The target was a YgiT-type zinc finger domain-containing protein from unclassified Candidatus Altiarchaeales.

Target sequence: MKKCAICGWKVKHKKVDIPALLKNKLLMIREVPADVCCECEEIYYTLEVARKLEAIEDKFMQGTIKPAPLKNAYELPLPA

Starting nanobody, numbered sequentially along the chain: QVQLVESGGGLVQAGGSLRLSCAASGLTSGLSLYGWFRQAPGKEREFVAAINRYGDTAYADSVKGRFTISRDNSKNTQYLQMNSLKPEDTAVYYCAAARGRRDPGRGGPFYWGQGTQVTVSS

Predicted structure:
Amino acid sequence: MKKCAICGWKVKHKKVDIPALLKNKLLMIREVPADVCCECEEIYYTLEVARKLEAIEDKFMQGTIKPAPLKNAYELPLPA
Amino acid sequence: QVQLVESGGGLVQAGGSLRLSCAASGLTSGLSLYGWFRQAPGKEREFVAAINRYGDTAYADSVKGRFTISRDNSKNTQYLQMNSLKPEDTAVYYCAAARGRRDPGRGGPFYWGQGTQVTVSS
């Protein structure tokens, strides 16, 4: 069980949805694997995931990738 | 932990205005993206408006020109000014806030408020 680098408590592995405000649009990057501290809520990504997030955002800004369109923006499911 | 509390909802006639407030408390350092979503009965939650710490904004097409999102940095509070309200704006409005990924070891999903009811009568 991994421990938080800040407070030493355990982290839980889960998938999270990451919002970004880019060019007057809200982009949601869904189902991102992350470790989340149970105590201080610090979020950790592997280097591979962090690079993928940066790359997706760069491609969106450059117009070289189109996310699936929704009505007014991407919608989120209600958190459990 | 971050707690978000909405206020300012209520009943208003079509054409009227309301101002929603959302106060953030708890571990609020690093919050950099703020937003409002809404959910009408029988529908999925939908995006309404967002603002970041630099003042950049985004709005759903259905509210552009009628709604304005803003922040008061000194109070950890965000606002949604809703003008020219229509019956189709009736929904539970949820505020949201997220940490930015520019902070080391920080970046993540929205924290959510519990919601405030807005009802627009004809």

All structures and binding effects described here were computed, not measured.

Taken as a set, the binder mutations A50Y/D56T/R106Y/G108F appeared to strongly disfavor predicted binding, and the starting sequence remained the parent. In CDR2, A50 and D56 had only grazed target L21. In CDR3, R106 had no consistent partner, and G108 lay lightly against target I18, P19, I43 and Y45. The variant could not be placed reliably. Three new aromatic rings may have crowded the interface, but no single mutation could be blamed.

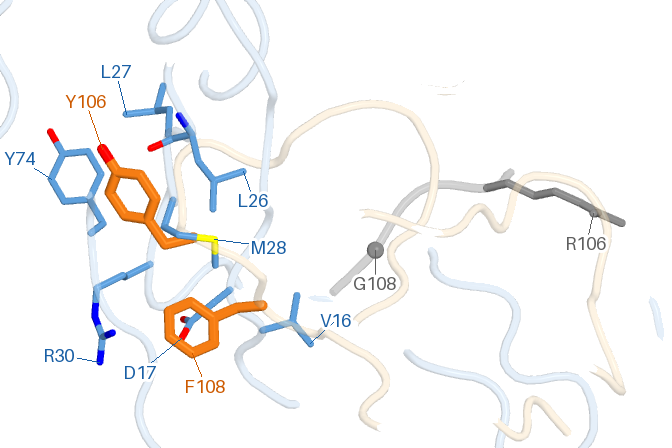
R106Y and G108F overlaid on the parent's pose near target V16, D17, L26 and M28, with old side chains gray, new ones orange and target residues blue. The close-ups each come from a single predicted structure, whose polar contacts are dashed; a bond that most other predictions lack is treated as absent in the text.

The next step changed the binder by N52H/G108S/P109S/F110W. The predicted outcome was a steep decline, and the set was dropped. N52 in CDR2 had rested on target L21, while in CDR3, P109 had covered target V16 and I43, and F110 target P19 and L26. No dependable pose emerged, perhaps because several contacts with this nonpolar surface were disturbed at once.

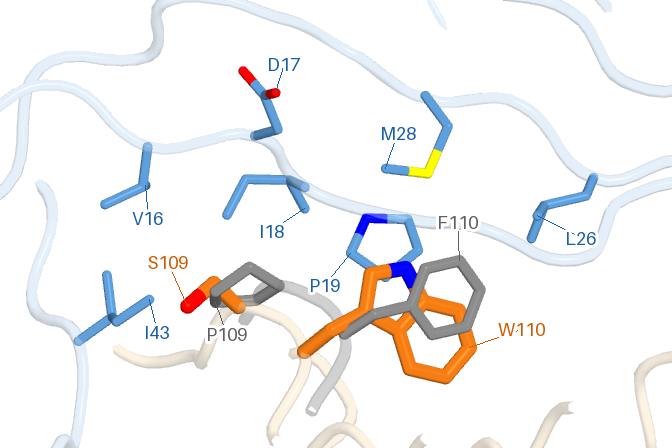
F110W and P109S with target V16, I18, P19, L26 and I43.

Carrying L33A, the modelled complex appeared far less stable than with the parent sequence, which was kept. This CDR1 leucine had lain against target P19 and L21, and without it the binder found no convincing position. Alanine was probably too short to cover those hydrophobic side chains.

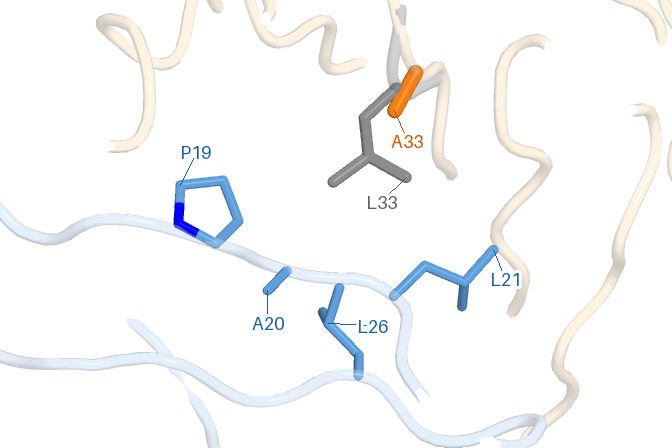
L33A overlaid on the parent's pose beside target P19, A20, L21 and L26.

The R101Q variant's predicted affinity increased, and it became the parent sequence. The CDR3 arginine had only brushed target L53, whereas glutamine settled against target I43 and Y45 and hydrogen-bonded to the tyrosine. Binder R99 also gained a salt bridge with target E41, and binder G105 a backbone hydrogen bond with target L21. The shorter, neutral side chain seemed to seat the loop better, although binder D103 came close to the like charge of target E54.

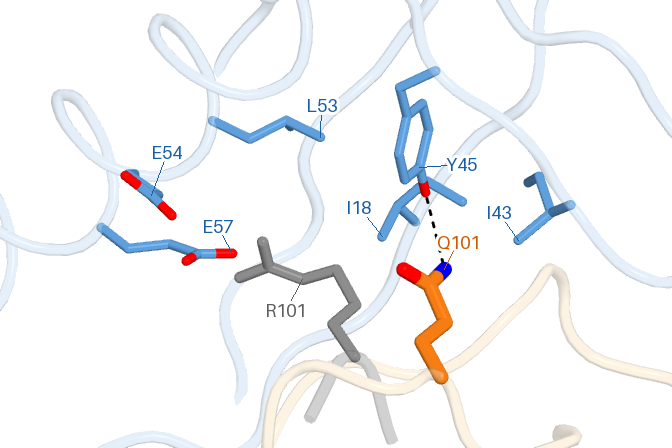
R101Q with target I18, I43, Y45, L53, E54 and E57.

G105P in CDR3 likely made a poorer binder than the parent sequence and was not kept. Proline has no backbone NH and restricts loop shape, and it made no lasting contact where glycine had bonded to target L21. Binder R106 and G107 picked up target Y45, but the hydrogen bond from binder Q101 to that tyrosine was lost, as was the salt bridge from binder R99, suggesting an unfavorable rearrangement of the loop.

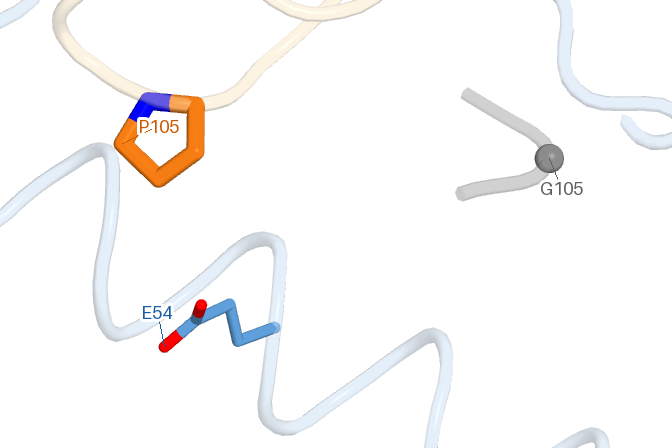
G105P near target E54, with the old binder overlaid on the new pose.

By the model's reckoning, G108D was a weaker binder than the parent sequence, and it was discarded. The CDR3 glycine had skimmed target I18 and P19. Aspartate pressed against target I43, while binder Q101 lost its hold on target Y45. Placing a carboxylate on a hydrophobic surface and displacing that glutamine probably outweighed the added contact.

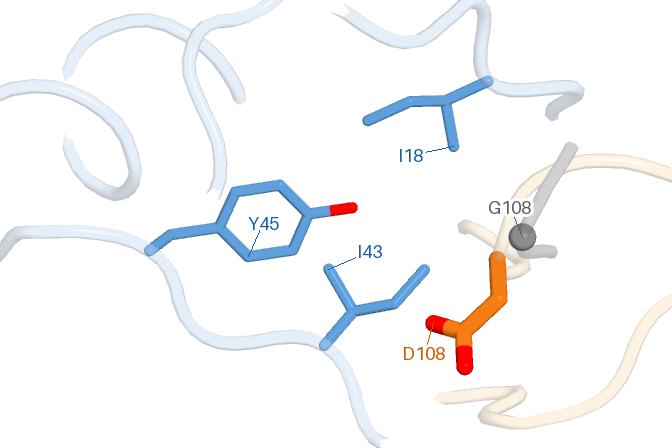
G108D with target I18, I43 and Y45.

Taken on its own, A98D appeared to disfavor binding in the model, so alanine stayed at the base of CDR3. Aspartate made fuller contact with target P19, which offered its charge no partner. Binder Q101 switched its hydrogen bond from target Y45 to the backbone of target I43, and binder G105 lost its bond to target L21. The larger side chain may have pushed the loop out of place.

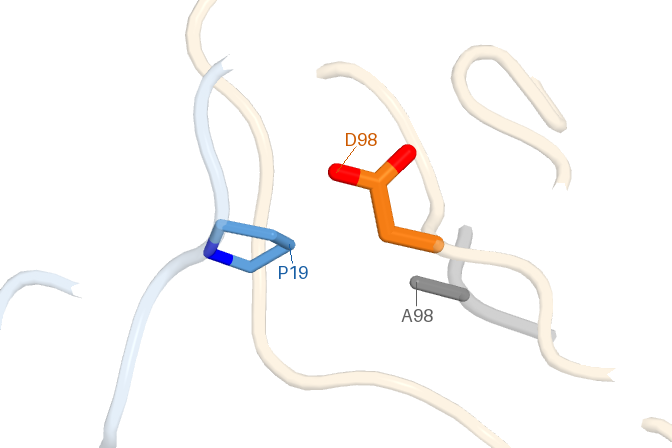
A98D beside target P19.

A single mutation was then made in CDR2, T57Y. The predicted outcome was an improvement, and it joined R101Q in the parent sequence. Threonine had only glancing contact with target L21 and N24, whereas the new residue hydrogen-bonded to N24 through its backbone. Since that bond did not involve the ring, tyrosine may have helped indirectly, by positioning the main chain.

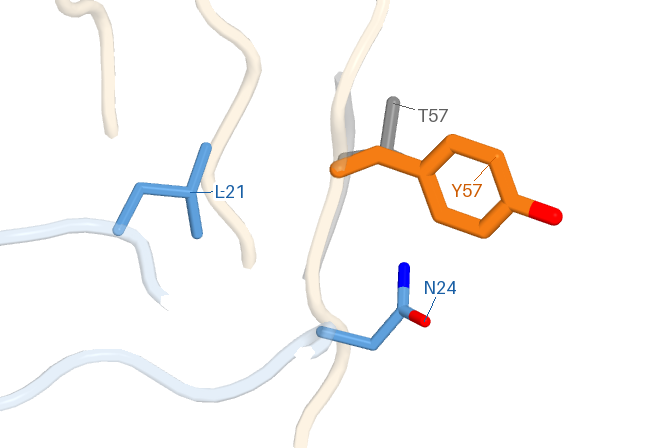
T57Y with target L21 and N24.

Carrying P104S/G105A/R106W/G108A in CDR3, the modelled complex appeared more stable than with the parent sequence, and all four were carried forward. Binder R106 had lain across target I18 and L53 and formed a salt bridge with target E57. Tryptophan gave up that bridge but nestled among target I18, P19, A20, L27, I29, L53 and I56, and hydrogen-bonded to the L53 backbone. Binder A105 traded the glycine's bond to target L21 for contact with E57, and binder D103 was no longer close to that glutamate. Binder S104 stayed off the target and A108 hardly reached it. Filling the hydrophobic pocket was a plausible source of the gain, though this step could not separate the mutations.

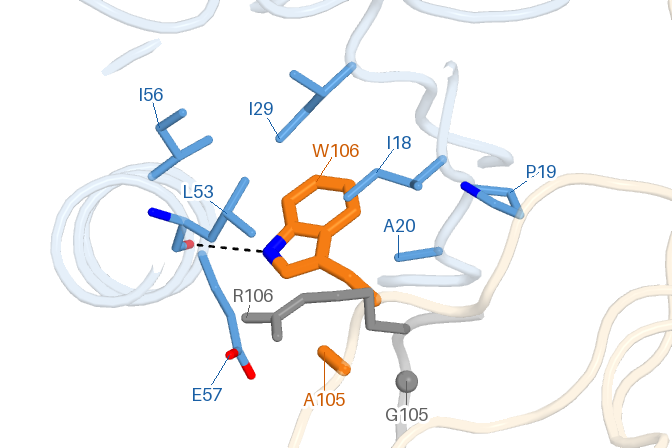
R106W and G105A with target I18, P19, A20, I29, L53, I56 and E57.

The R102G variant's predicted affinity was about maintained, and the parent sequence stayed. Neither arginine nor glycine engaged the target consistently from this CDR3 position, so the side chain seemed dispensable.

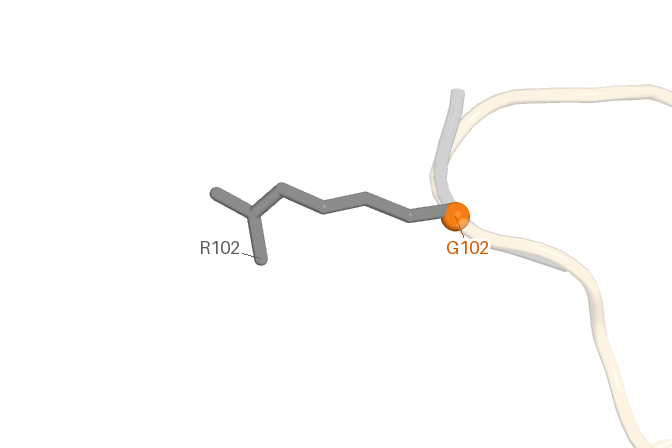
R102G, with no target residue close enough to be drawn.

I51S/A98Q/W106L/F110Y likely made a far poorer binder than the parent sequence and was set aside. I51 in CDR2 and A98 had been marginal contacts, but W106 had filled the target's pocket and F110 had covered target P19 and L26. The variant had no trustworthy pose. Shrinking one hydrophobic anchor while adding a hydroxyl to another could have been responsible, though the other two mutations were not ruled out.

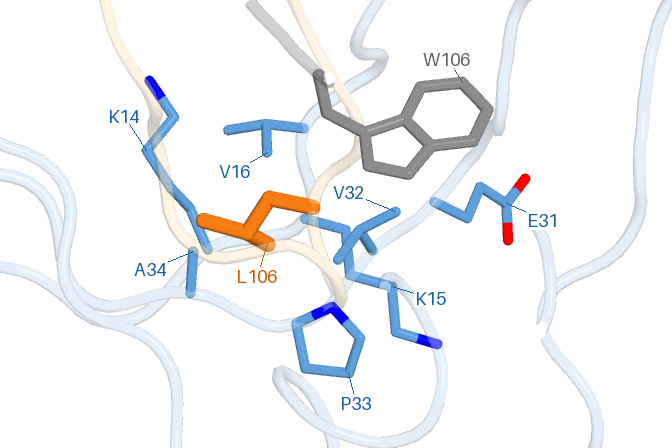
W106L overlaid on the parent's pose near target K14, V16, E31 and P33.

By the model's reckoning, A58G/A98M/A105G/F110M was a much weaker binder than the parent sequence, and it was not adopted. A58 in CDR2 had sat against target N24 and K25, and A105 against target E57. The set removed both methyl groups, enlarged position 98 and replaced the F110 ring with a flexible chain. With no credible pose, their individual effects remained unknown.

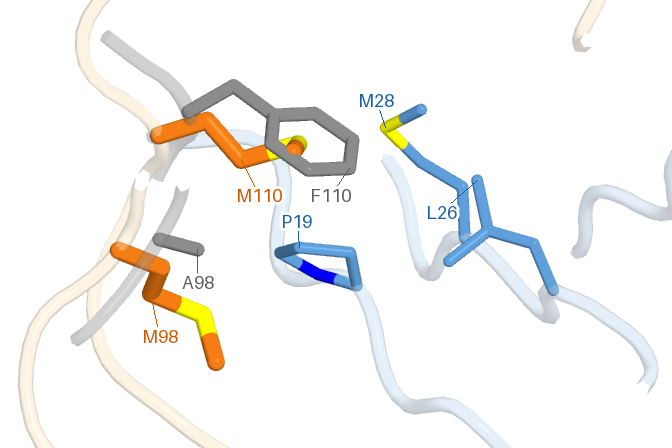
F110M and A98M with target P19, L26 and M28.

Taken on its own, N52S appeared to be roughly binding-neutral in the model, and asparagine was retained. Serine kept only a faint contact with target L21, but binder D56, also in CDR2, moved against that leucine and may have compensated.

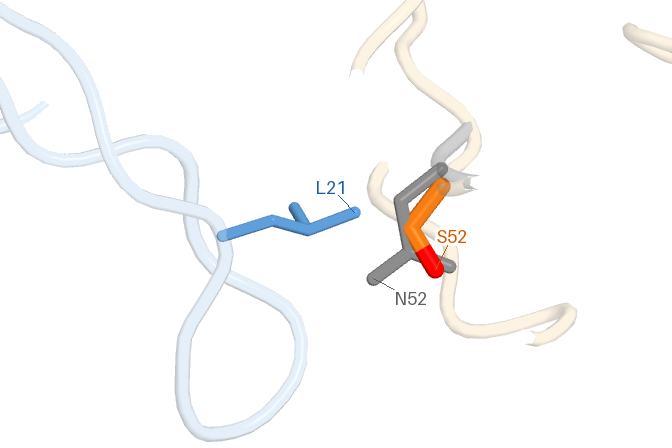
N52S beside target L21.

The following step introduced A98L. The predicted outcome was a large decline, leaving the parent sequence unchanged. Leucine leaned on target P19, which alanine had scarcely reached, and binder L33 lost its contact with that proline. Binder W106 added a contact with target E57. Since both a charged and a hydrophobic replacement had fared worse here, size seemed to be the problem, with leucine competing against L33 for the same surface.

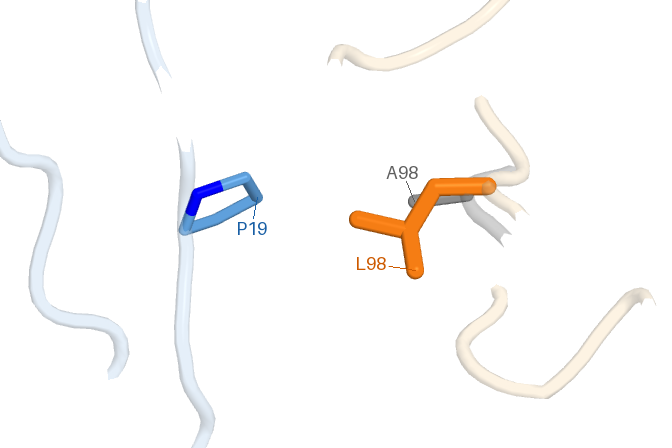
A98L beside target P19.

Carrying I51F/Y57D/A58M/A105E, the modelled complex appeared much less stable than with the parent sequence, which was kept. The CDR2 contacts changed little: binder F51 still grazed target L21, D57 preserved the backbone bond to target N24, and M58 still met target N24 and K25. Binder E105 reached target L22 but placed its negative charge beside target E57. That repulsion may have contributed, but the contacts did not clearly explain so large a loss.

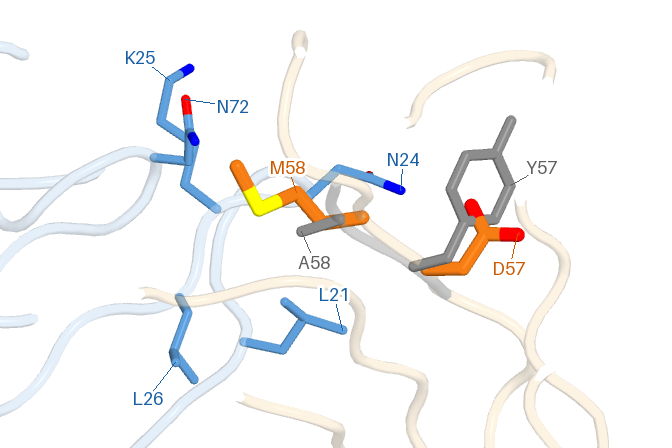
A58M and Y57D with target L21, N24, K25, L26 and N72.

The P109S variant's predicted affinity decreased, and proline was retained. Its ring had rested on target V16, I18 and I43, and serine exchanged those contacts for a hydrogen bond to the backbone of target D17. The polar bond apparently did not make up for the lost nonpolar cover and loop rigidity.

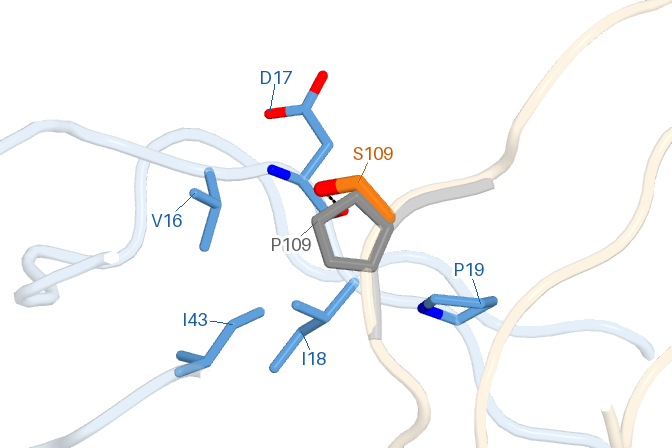
P109S with target V16, D17, I18, P19 and I43.

W106M likely made a poorer binder than the parent sequence and was passed over. Methionine touched target A20, I29, L53 and E57, but lost target I18, P19, L27 and I56 and the hydrogen bond to the L53 backbone. Binder A105 also came away from target E57. Hydrophobicity alone seemed insufficient here, with the pocket favoring the breadth and NH donor of an indole.

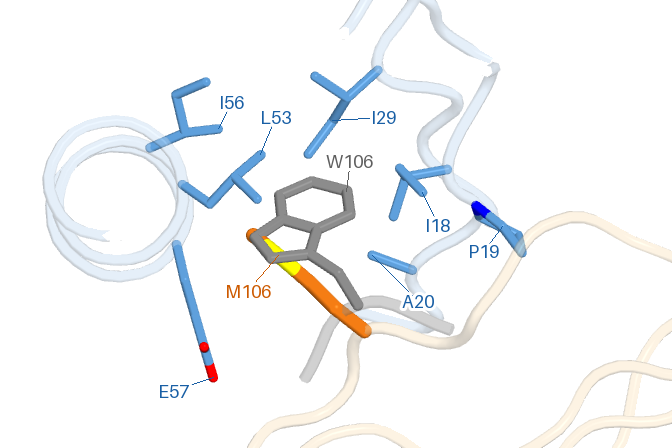
W106M with target I18, P19, A20, I29, L53, I56 and E57.

By the model's reckoning, P109K was a far weaker binder than the parent sequence, and it was not kept. Lysine made only slight contact with target D17, I18, E41 and I43, and formed no salt bridge with either acid. Binder A108 moved onto target I43, while binder Y57 lost its bond to target N24. As with serine, the loss suggested that this patch preferred a compact, nonpolar ring.

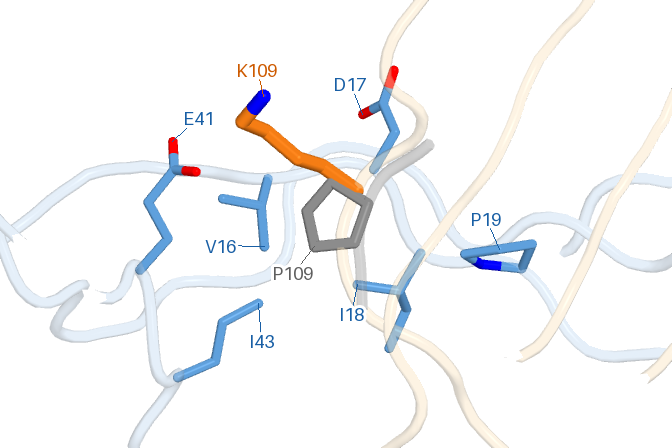
P109K with target V16, D17, I18, P19, E41 and I43.

The best design overall carried T57Y/R101Q/P104S/G105A/R106W/G108A. It was predicted to bind far better than the starting nanobody, with moderate confidence in its modelled interface.

Final sequence: QVQLVESGGGLVQAGGSLRLSCAASGLTSGLSLYGWFRQAPGKEREFVAAINRYGDYAYADSVKGRFTISRDNSKNTQYLQMNSLKPEDTAVYYCAAARGQRDSAWGAPFYWGQGTQVTVSS

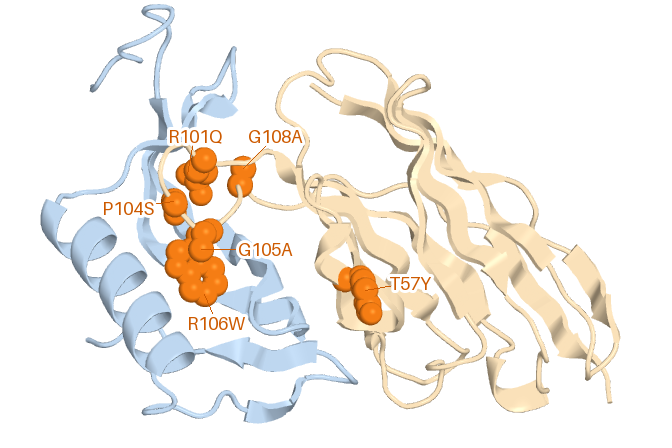
The whole final complex, with the target pale blue, the binder pale orange and side chains that differ from the start as orange spheres.

The predictions favored a binder that covered the target's hydrophobic strands and filled the pocket between them and the helix bearing target L53 and I56. That called for tryptophan at binder position 106, proline at 109 over target V16, I18 and I43, and leucine at 33 over target P19 and L21. Binder F110 covered target P19 and L26, though it was never mutated alone. The untested framework residues F37 and F47 also met L26, and binder E44, E46 and F47 engaged the target's K71 to A73 stretch.

Around this core, the predictions favored a neutral hydrogen-bonding glutamine at binder position 101 for target Y45, and tyrosine at 57 near target N24, while binder Y111 bonded to target E41. Small residues suited binder positions 98, 105 and 108, and positions 52 and 102 tolerated smaller replacements. The changes to avoid were added bulk at 98, proline at 105, acid at 108, polar replacements at 109, trimming of L33 or W106, and possibly negative charge facing target E57.